User: A nanobody facing this HEPN domain-containing protein from unclassified Anaerolineae meets a mostly helical surface where aromatic rings lie among acidic and basic side chains. How does it cover the rings while satisfying the charges?

Target: MINIEKHVAYWRDTATKDLQFAERLINRDQEIAYGLFFVHLSLEKAIKAHVCKQTKQIPPRIHNLLALAKLGEVGLSQEQRDYCTKMNLYNIEGRYPDMYFPQPSLEKAQEYLATAKEMITWLLNQL

Starting nanobody: QVQLQESGGGLVQAGGSLRLSCAASGNSISYYVMGWYRQAPGKEREFVAAISSDGRTVYADSVKGRFTISRDNAKNTVYLQMNSLKPEDTAVYYCASNDPGYWGQGTQVTVSS

Folding the sequences together gives this model.
């Protein structure tokens, strides 16, 4: 039997922990690419909490933030959709084909981190 | 709160292998992002590898393909398998959780040519 409340809590709580790690990587360690990978991961998990709650099932193993938001019936604004589209670029482990993608500045990465904090707060408050 | 203890360091010849362990106590690591950092003499501490709660991994370029981070949540332990070791891998290796400001005591890895 699936304990939906426990699974929703897992996604919610681990989204928060991934965001804390992303902040450490970006702000303390200046490891921008790895930090932004965890920014994307934290957004993914926050949206998967909605998917789990909405479908009453384990979320699928997909990483596209827009596809997950659709499955979770999360009504994103156009600004949030644009942000998720940009953040999808960072869902790739390590530096595969996207290592040719220019790394953003520290200031830009900190902006992406701040936006993620706001969006995750908004997402988790709706659970 | 999680407390971390590294082990498995030592002296090894270039090309050799070592497996580091990070034993966690106090709380389960199953929800935590766990990572490894290292610090060579006279250098800043640098990121080596991290593993998310759901098993996704990232590696620094200098170790990708040679090092593997893994976790065993049942043993509350994180590992770093280091293969094809080079003298530039010589450093004190630290385990870290995503608890703010938390490091283990470190374990020395020395790779001789």
């Amino acid at each position: 039997m699936i304990n939906i409340e426990k699974h929703v809590a897992y996604w919610r709580d681990t989204a928060t922990k991934d965001l804390q790690f992303a902040e450490r990587l970006i702000n303390r360690d200046q490891e921008i690419a790895y930090g932004l990978f965890f920014v994307h991961l934290s957004l993914e998990k926050a949206i998967k909490a909605h998917v789990c709650k909405q479908t009453k099932q384990i979320p699928p193993r997909i990483h596209n933030l827009l596809a997950l938001a659709k499955l979770g019936e999360v009504g994103l604004s156009q600004e949030q959709r644009d942000y998720c589209t940009k953040m999808n670029l960072y869902n790739i482990e390590g530096r595969y084909p996207d290592m040719y993608f220019p790394q953003p500045s520290l200031e830009k990465a900190q902006e992406y981190l701040a936006t993620a904090k706001e969006m995750i707060t908004w997402l988790l408050n709706q659970l | 709160q999680v407390q971390l203890q590294e082990s498995g360091g030592g002296l090894v010849q270039a090309g050799g292998s070592l497996r580091l362990s990070c034993a966690a106590s106090g709380n389960s690591i199953s929800y935590y992002v766990m990572g490894w950092y290292r610090q060579a003499p006279g250098k800043e501490r640098e990121f080596v590898a991290a593993i998310s709660s759901d098993g996704r991994t990232v590696y620094a370029d200098s170790v990708k393909g040679r090092f593997t981070i893994s976790r065993d949540n049942a043993k509350n332990t994180v590992y770093l398998q280091m293969n094809s070791l080079k003298p530039e891998d010589t450093a004190v290796y630290y385990c870290a959780s995503n608890d703010p400001g938390y490091w283990g005591q470190g374990t020395q890895v020395t790779v001789s040519s």

Advisor: That depends on the side chain at each position. Every structure and effect here is computed from models of the complex, not measured. Numbering runs sequentially along each chain, without an antibody scheme. Mutations are always in the binder, and the residues they touch are the target's.

User: In CDR2, Ser52 only grazes the target's Phe38, Leu41 and Lys45. How does serine 52 to arginine stack up against the starting design?

Advisor: Behind it in predicted binding, so the start remains the running best. No reliable pose emerges; arginine may be too large here.

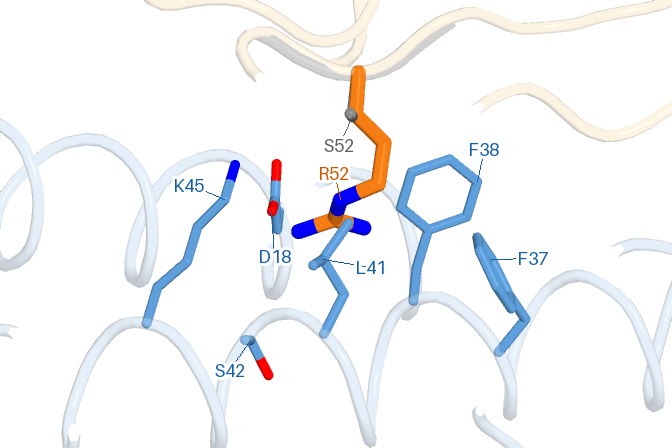
Serine 52 to arginine, overlaid on the earlier pose near Phe38, Leu41 and Lys45, with the old side chain gray, the new orange and target residues blue. Each close-up shows one of several predicted models, with close polar atoms joined by dashes; a bond that most other predictions lack is treated as absent in the text.

User: In CDR3, Ala96 brushes Arg24. Does alanine 96 to serine strengthen or weaken the complex?

Advisor: It is predicted to strengthen it greatly, and becomes the running best. The added hydroxyl hydrogen-bonds to Arg24, probably supplying a polar partner that a methyl cannot.

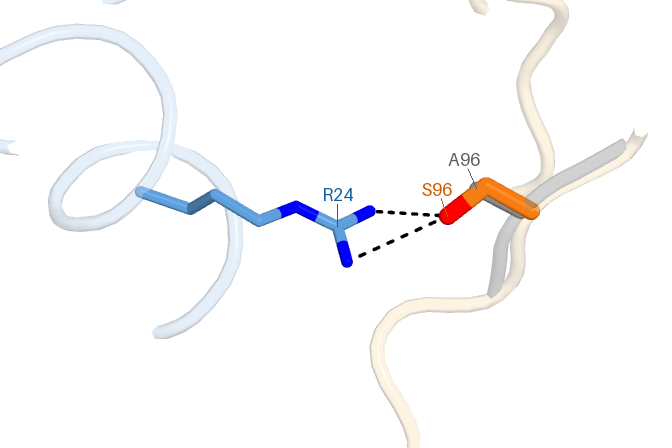
Alanine 96 to serine, beside the target's Arg24.

User: Evaluate serine 96 to tyrosine with aspartate 99 to tyrosine. Ser96 has that hydrogen bond, while Asp99 has no lasting contact.

Advisor: Predicted affinity increases, and both carry forward. The new rings lie against Phe21 and Arg24 from position 96, and Lys17 from 99, while the binder's Tyr37 now hydrogen-bonds to Arg24. Covering more surface plausibly helps, though neither mutation can take sole credit.

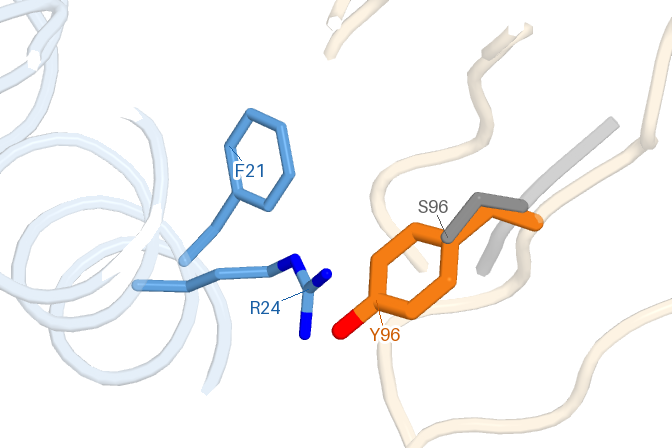
Serine 96 to tyrosine, with the target's Phe21 and Arg24.

User: CDR1's Val33 sits against Asp18, Phe21 and Phe38, and CDR2's Asp54 forms a salt bridge with Lys45. Would valine 33 to phenylalanine with aspartate 54 to tryptophan tighten or loosen the grip?

Advisor: Loosen it sharply, in the prediction. The model finds no convincing pose. Crowding, the missing acid or both could be responsible.

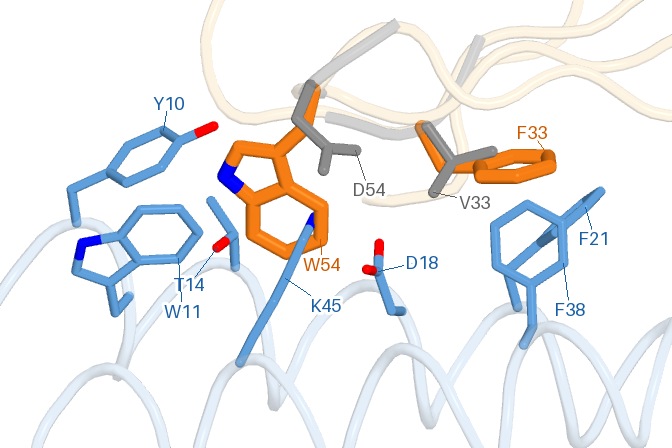
Valine 33 to phenylalanine and aspartate 54 to tryptophan, overlaid on the earlier pose near Phe21, Phe38 and Lys45.

User: CDR2's Tyr59 makes a backbone hydrogen bond to Tyr34, and CDR3's Pro100 has no regular partner. Were the binder to carry tyrosine 59 to serine and proline 100 to glycine, how would it fare?

Advisor: Likely better, by prediction, making this the running best. Ser59 keeps the backbone bond and Gly100 stays out of contact. In the framework, Phe47 gains the target's Phe21 and Asp29, and Lys64 gains Tyr34, so the benefit may be indirect.

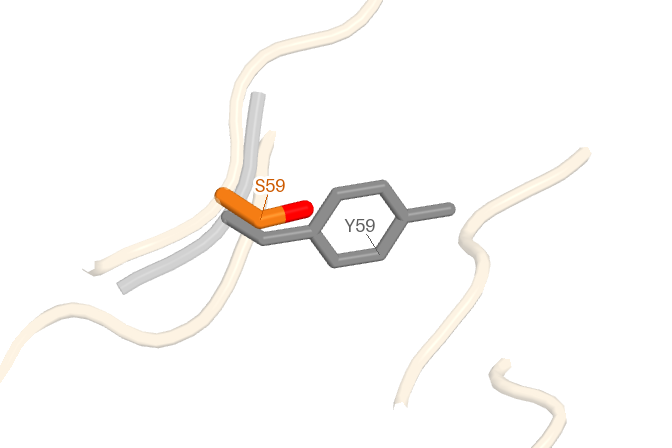
Tyrosine 59 to serine, with no target residue near enough to draw.

User: CDR1's Tyr31 rests on Tyr10, Asp13 and Thr14. CDR2's Ser53 touches Thr14 and hydrogen-bonds to Tyr10 and Lys45. How does tyrosine 31 to methionine with serine 53 to glycine compare?

Advisor: It falls behind in modelled binding. Met31 keeps only Tyr10, Gly53 has no stable contact, and the binder's Asp54 loses its salt bridge. Weaker polar anchoring around Lys45 is a plausible cause.

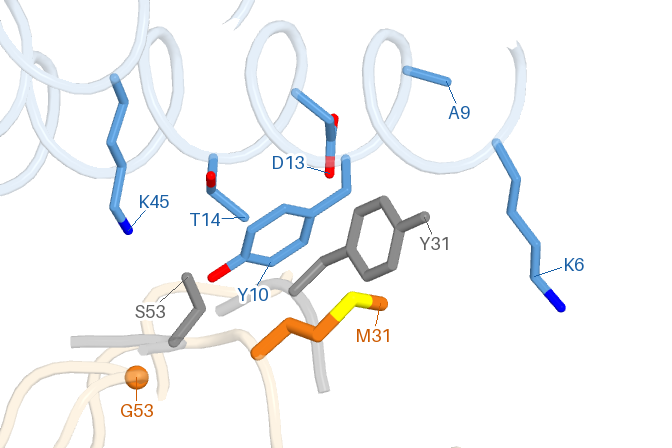
Tyrosine 31 to methionine and serine 53 to glycine, near Tyr10, Asp13, Thr14 and Lys45.

User: Ser53 and Asp54 both engage Lys45, though Asp54 also sits near the like-charged Glu44. Does serine 53 to threonine with aspartate 54 to glutamate strengthen or weaken the complex?

Advisor: The prediction is a much weaker complex. Thr53 keeps both hydrogen bonds, but Glu54 lies against Trp11, without the salt bridge and still near Glu44. The acid's reach may matter as much as its charge.

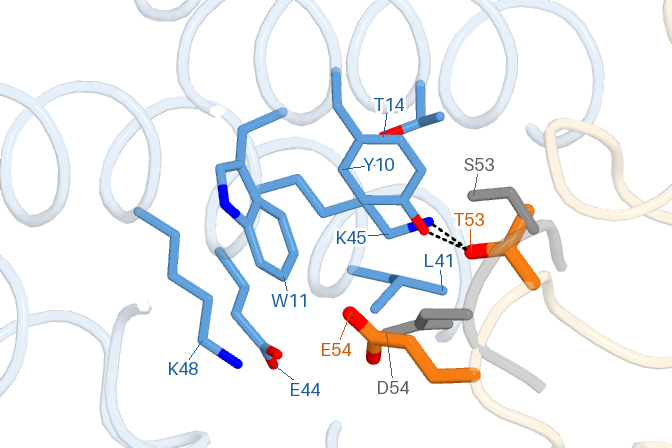
Serine 53 to threonine and aspartate 54 to glutamate, near Tyr10, Trp11, Glu44 and Lys45.

User: Evaluate tyrosine 31 to isoleucine with serine 59 to glutamine. The originals supply packing on Tyr10, Asp13 and Thr14, and a backbone bond to Tyr34.

Advisor: There is no discernible effect on predicted affinity, and the running best stays. Ile31 touches only Thr14, suggesting the ring is dispensable. Gln59 keeps the bond, which needs no particular side chain.

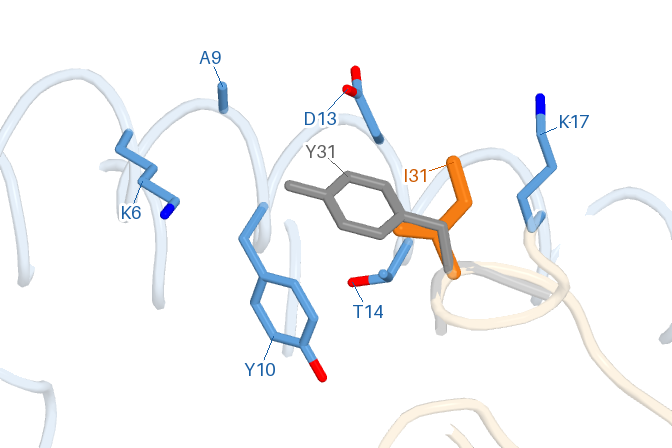
Tyrosine 31 to isoleucine, near Tyr10, Asp13 and Thr14.

User: Ser52 now leans on Phe38. CDR2's Arg56 lies along Phe37, Leu41 and Glu93, near Lys48, with a salt bridge to Glu44 and a hydrogen bond to His63. Would serine 52 to glycine with arginine 56 to tyrosine tighten or loosen the grip?

Advisor: It is expected to loosen it greatly, and no dependable pose appears. Tyrosine cannot replace the charge, and glycine may make the loop too flexible.

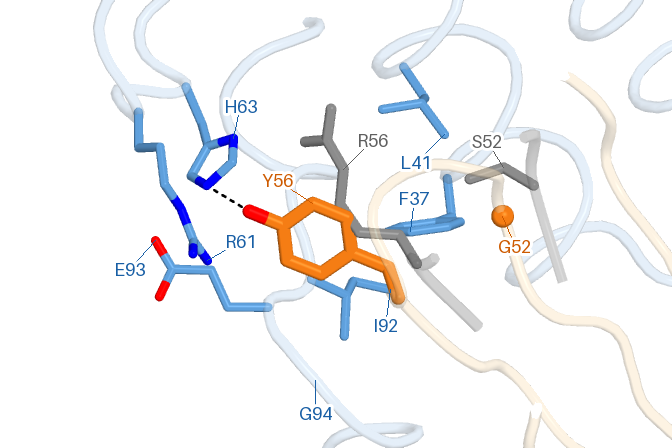
Serine 52 to glycine and arginine 56 to tyrosine, near Phe37, Leu41, His63 and Glu93.

User: From those same contacts, how would the binder fare with serine 52 to alanine and arginine 56 to glutamine?

Advisor: Far worse than the running best, the model predicts. Ala52 still meets Phe38, and Gln56 touches Phe37 and hydrogen-bonds to Glu93's backbone. But the links to Glu44 and His63 vanish, as does the bond from the binder's Ser53 to Tyr10, probably undermining CDR2's hold.

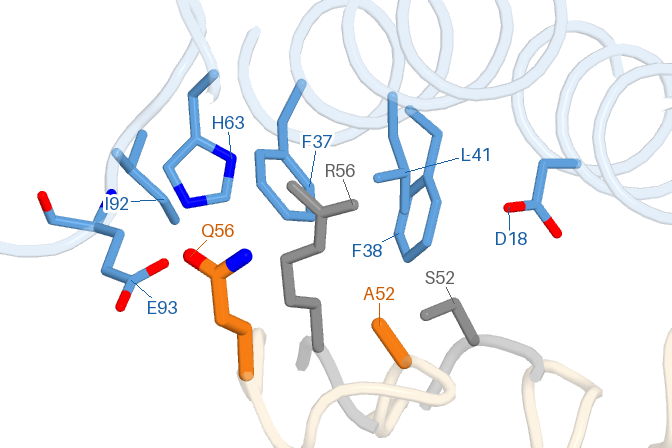
Serine 52 to alanine and arginine 56 to glutamine, near Phe37, Phe38, His63 and Glu93.

User: How does arginine 56 to glutamine stack up alone, given arginine's packing and its bonds to Glu44 and His63?

Advisor: Behind the running best in predicted binding. Gln56 keeps the packing but neither bond, which points to arginine's charged tip as valuable. The larger drop with Ala52 suggests the binder's Ser52 contributes too.

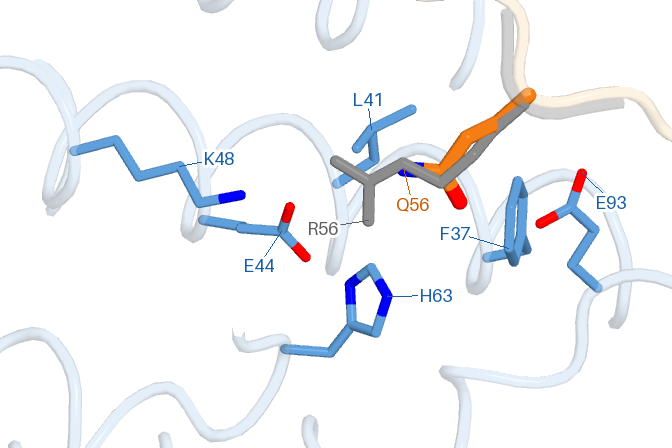
Arginine 56 to glutamine, near Phe37, Leu41, Glu44 and His63.

User: Does serine 53 to asparagine with aspartate 54 to lysine, replacing two partners of Lys45, strengthen or weaken the complex?

Advisor: It weakens the modelled complex severely, leaving no trustworthy pose. A lysine facing Lys45 would likely trade attraction for repulsion, although asparagine may share the blame.

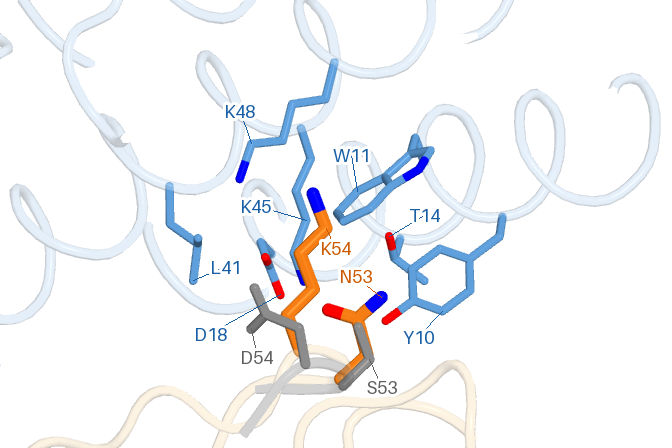
Serine 53 to asparagine and aspartate 54 to lysine, overlaid on the earlier pose near Tyr10, Lys45 and Lys48.

User: Evaluate serine 52 to arginine in the current running best, where the serine touches Phe38.

Advisor: Predicted affinity decreases steeply. Again the pose is uncertain, consistent with too little room for a long, charged side chain.

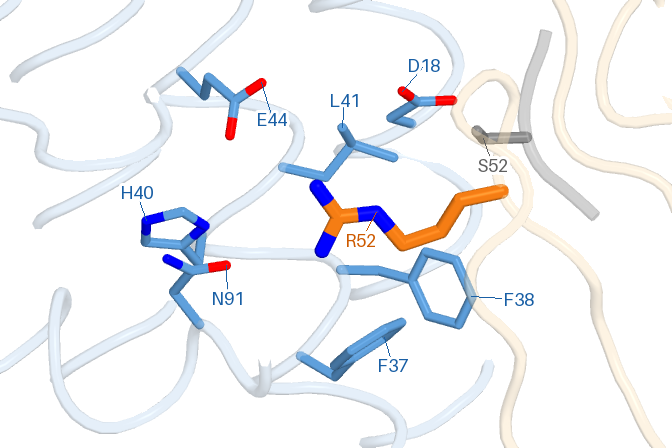
Serine 52 to arginine, near Asp18, Phe38 and Leu41.

User: CDR2's Thr57 bonds through its backbone to Glu93, and CDR3's Asn98 hydrogen-bonds to Lys17's backbone. Would threonine 57 to serine with asparagine 98 to aspartate tighten or loosen the grip?

Advisor: Likely neither, by prediction, so neither is kept. Ser57 preserves its bond, while Asp98 merely skims Lys17 and Phe21. New hydrogen bonds from the binder's Ser52 to Asp18 and Lys45 may compensate.

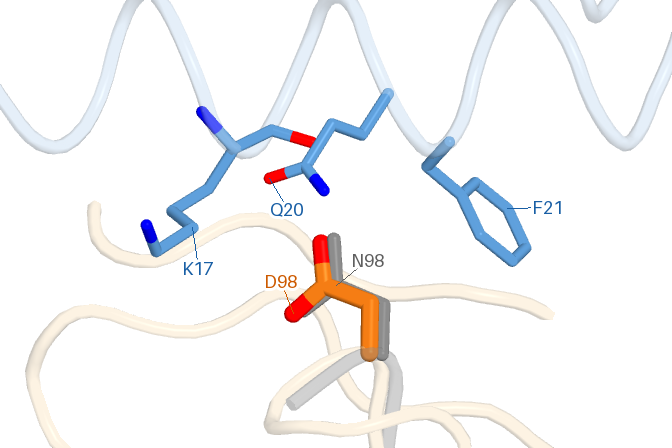
Asparagine 98 to aspartate, near Lys17, Gln20 and Phe21.

User: Tyr31 covers Tyr10, Asp13 and Thr14, and neighboring Tyr32 rests on Lys17. How would the binder fare with tyrosine 31 to glutamine and tyrosine 32 to histidine?

Advisor: Its expected binding is on par, and the running best stands. Gln31 retains Tyr10 and Thr14, and His32 retains Lys17, so this stretch seems tolerant.

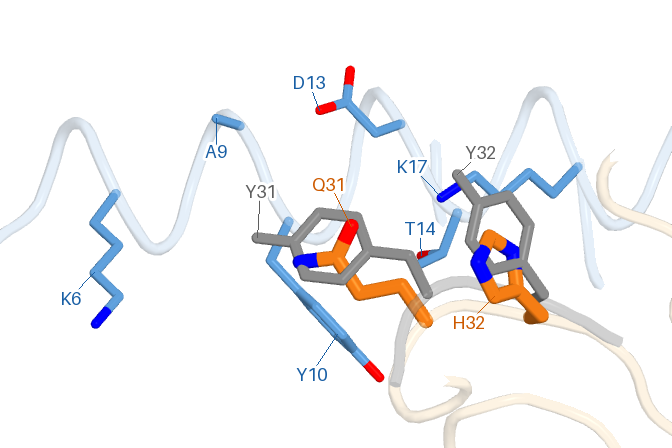
Tyrosine 31 to glutamine and tyrosine 32 to histidine, near Tyr10, Thr14 and Lys17.

User: Asp54 pairs with Lys45, and Arg56 with Glu44. How does aspartate 54 to glycine with arginine 56 to serine compare?

Advisor: Far behind in predicted binding. Gly54 hardly reaches Tyr10 and Lys45, and Ser56 touches only Phe37. Losing both salt bridges is the likely reason.

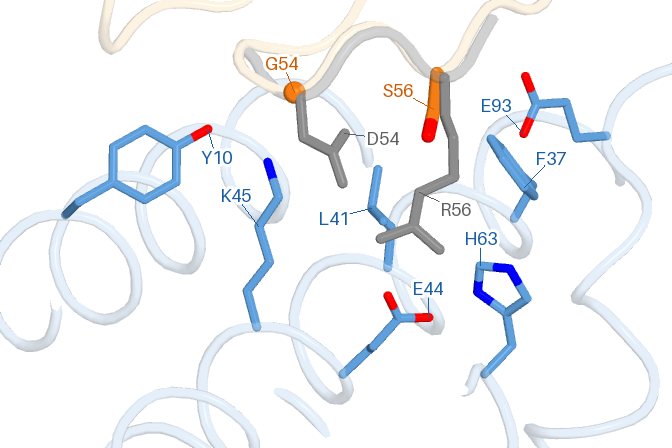
Aspartate 54 to glycine and arginine 56 to serine, near Phe37, Glu44 and Lys45.

User: Which design is best overall, and what does this target want?

Advisor: The best carries tyrosine 59 to serine, alanine 96 to tyrosine, aspartate 99 to tyrosine and proline 100 to glycine. It is predicted to bind far better than the start, with a confidently modelled interface.

Final nanobody: QVQLQESGGGLVQAGGSLRLSCAASGNSISYYVMGWYRQAPGKEREFVAAISSDGRTVSADSVKGRFTISRDNAKNTVYLQMNSLKPEDTAVYYCYSNYGGYWGQGTQVTVSS

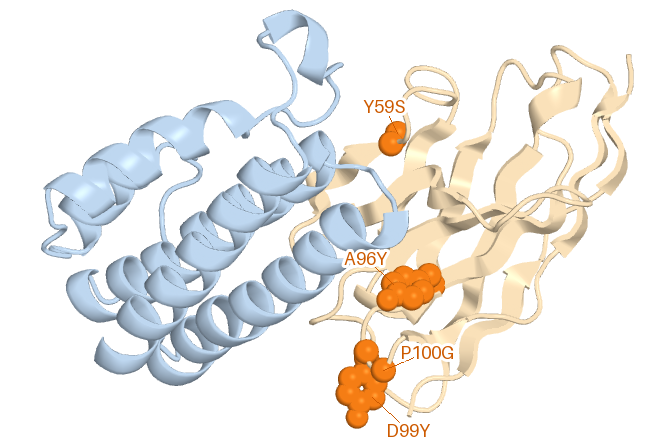
The final complex, with the target pale blue, the binder pale orange and side chains changed from the start as orange spheres.

The predictions favor a CDR2 with a small serine at 52, serine at 53 for the target's Tyr10 and Lys45, a short acid at 54 for Lys45, and arginine at 56 for Glu44 and His63. The binder's Val33, Phe47 and Val58 cover the target's aromatic patch, though only Val33 is varied, and never alone.

At binder position 96, they favor a side chain that engages Arg24, with the best design's tyrosine also reaching Phe21. Tyr99 and Gly100 have no lasting contact there, so their roles are unclear. Binder positions 31, 32, 57, 59 and 98 look more forgiving. The predictions argue against bulk at 52, removing arginine's charge at 56, and the tested pairs that lengthen, delete or reverse the acid at 54.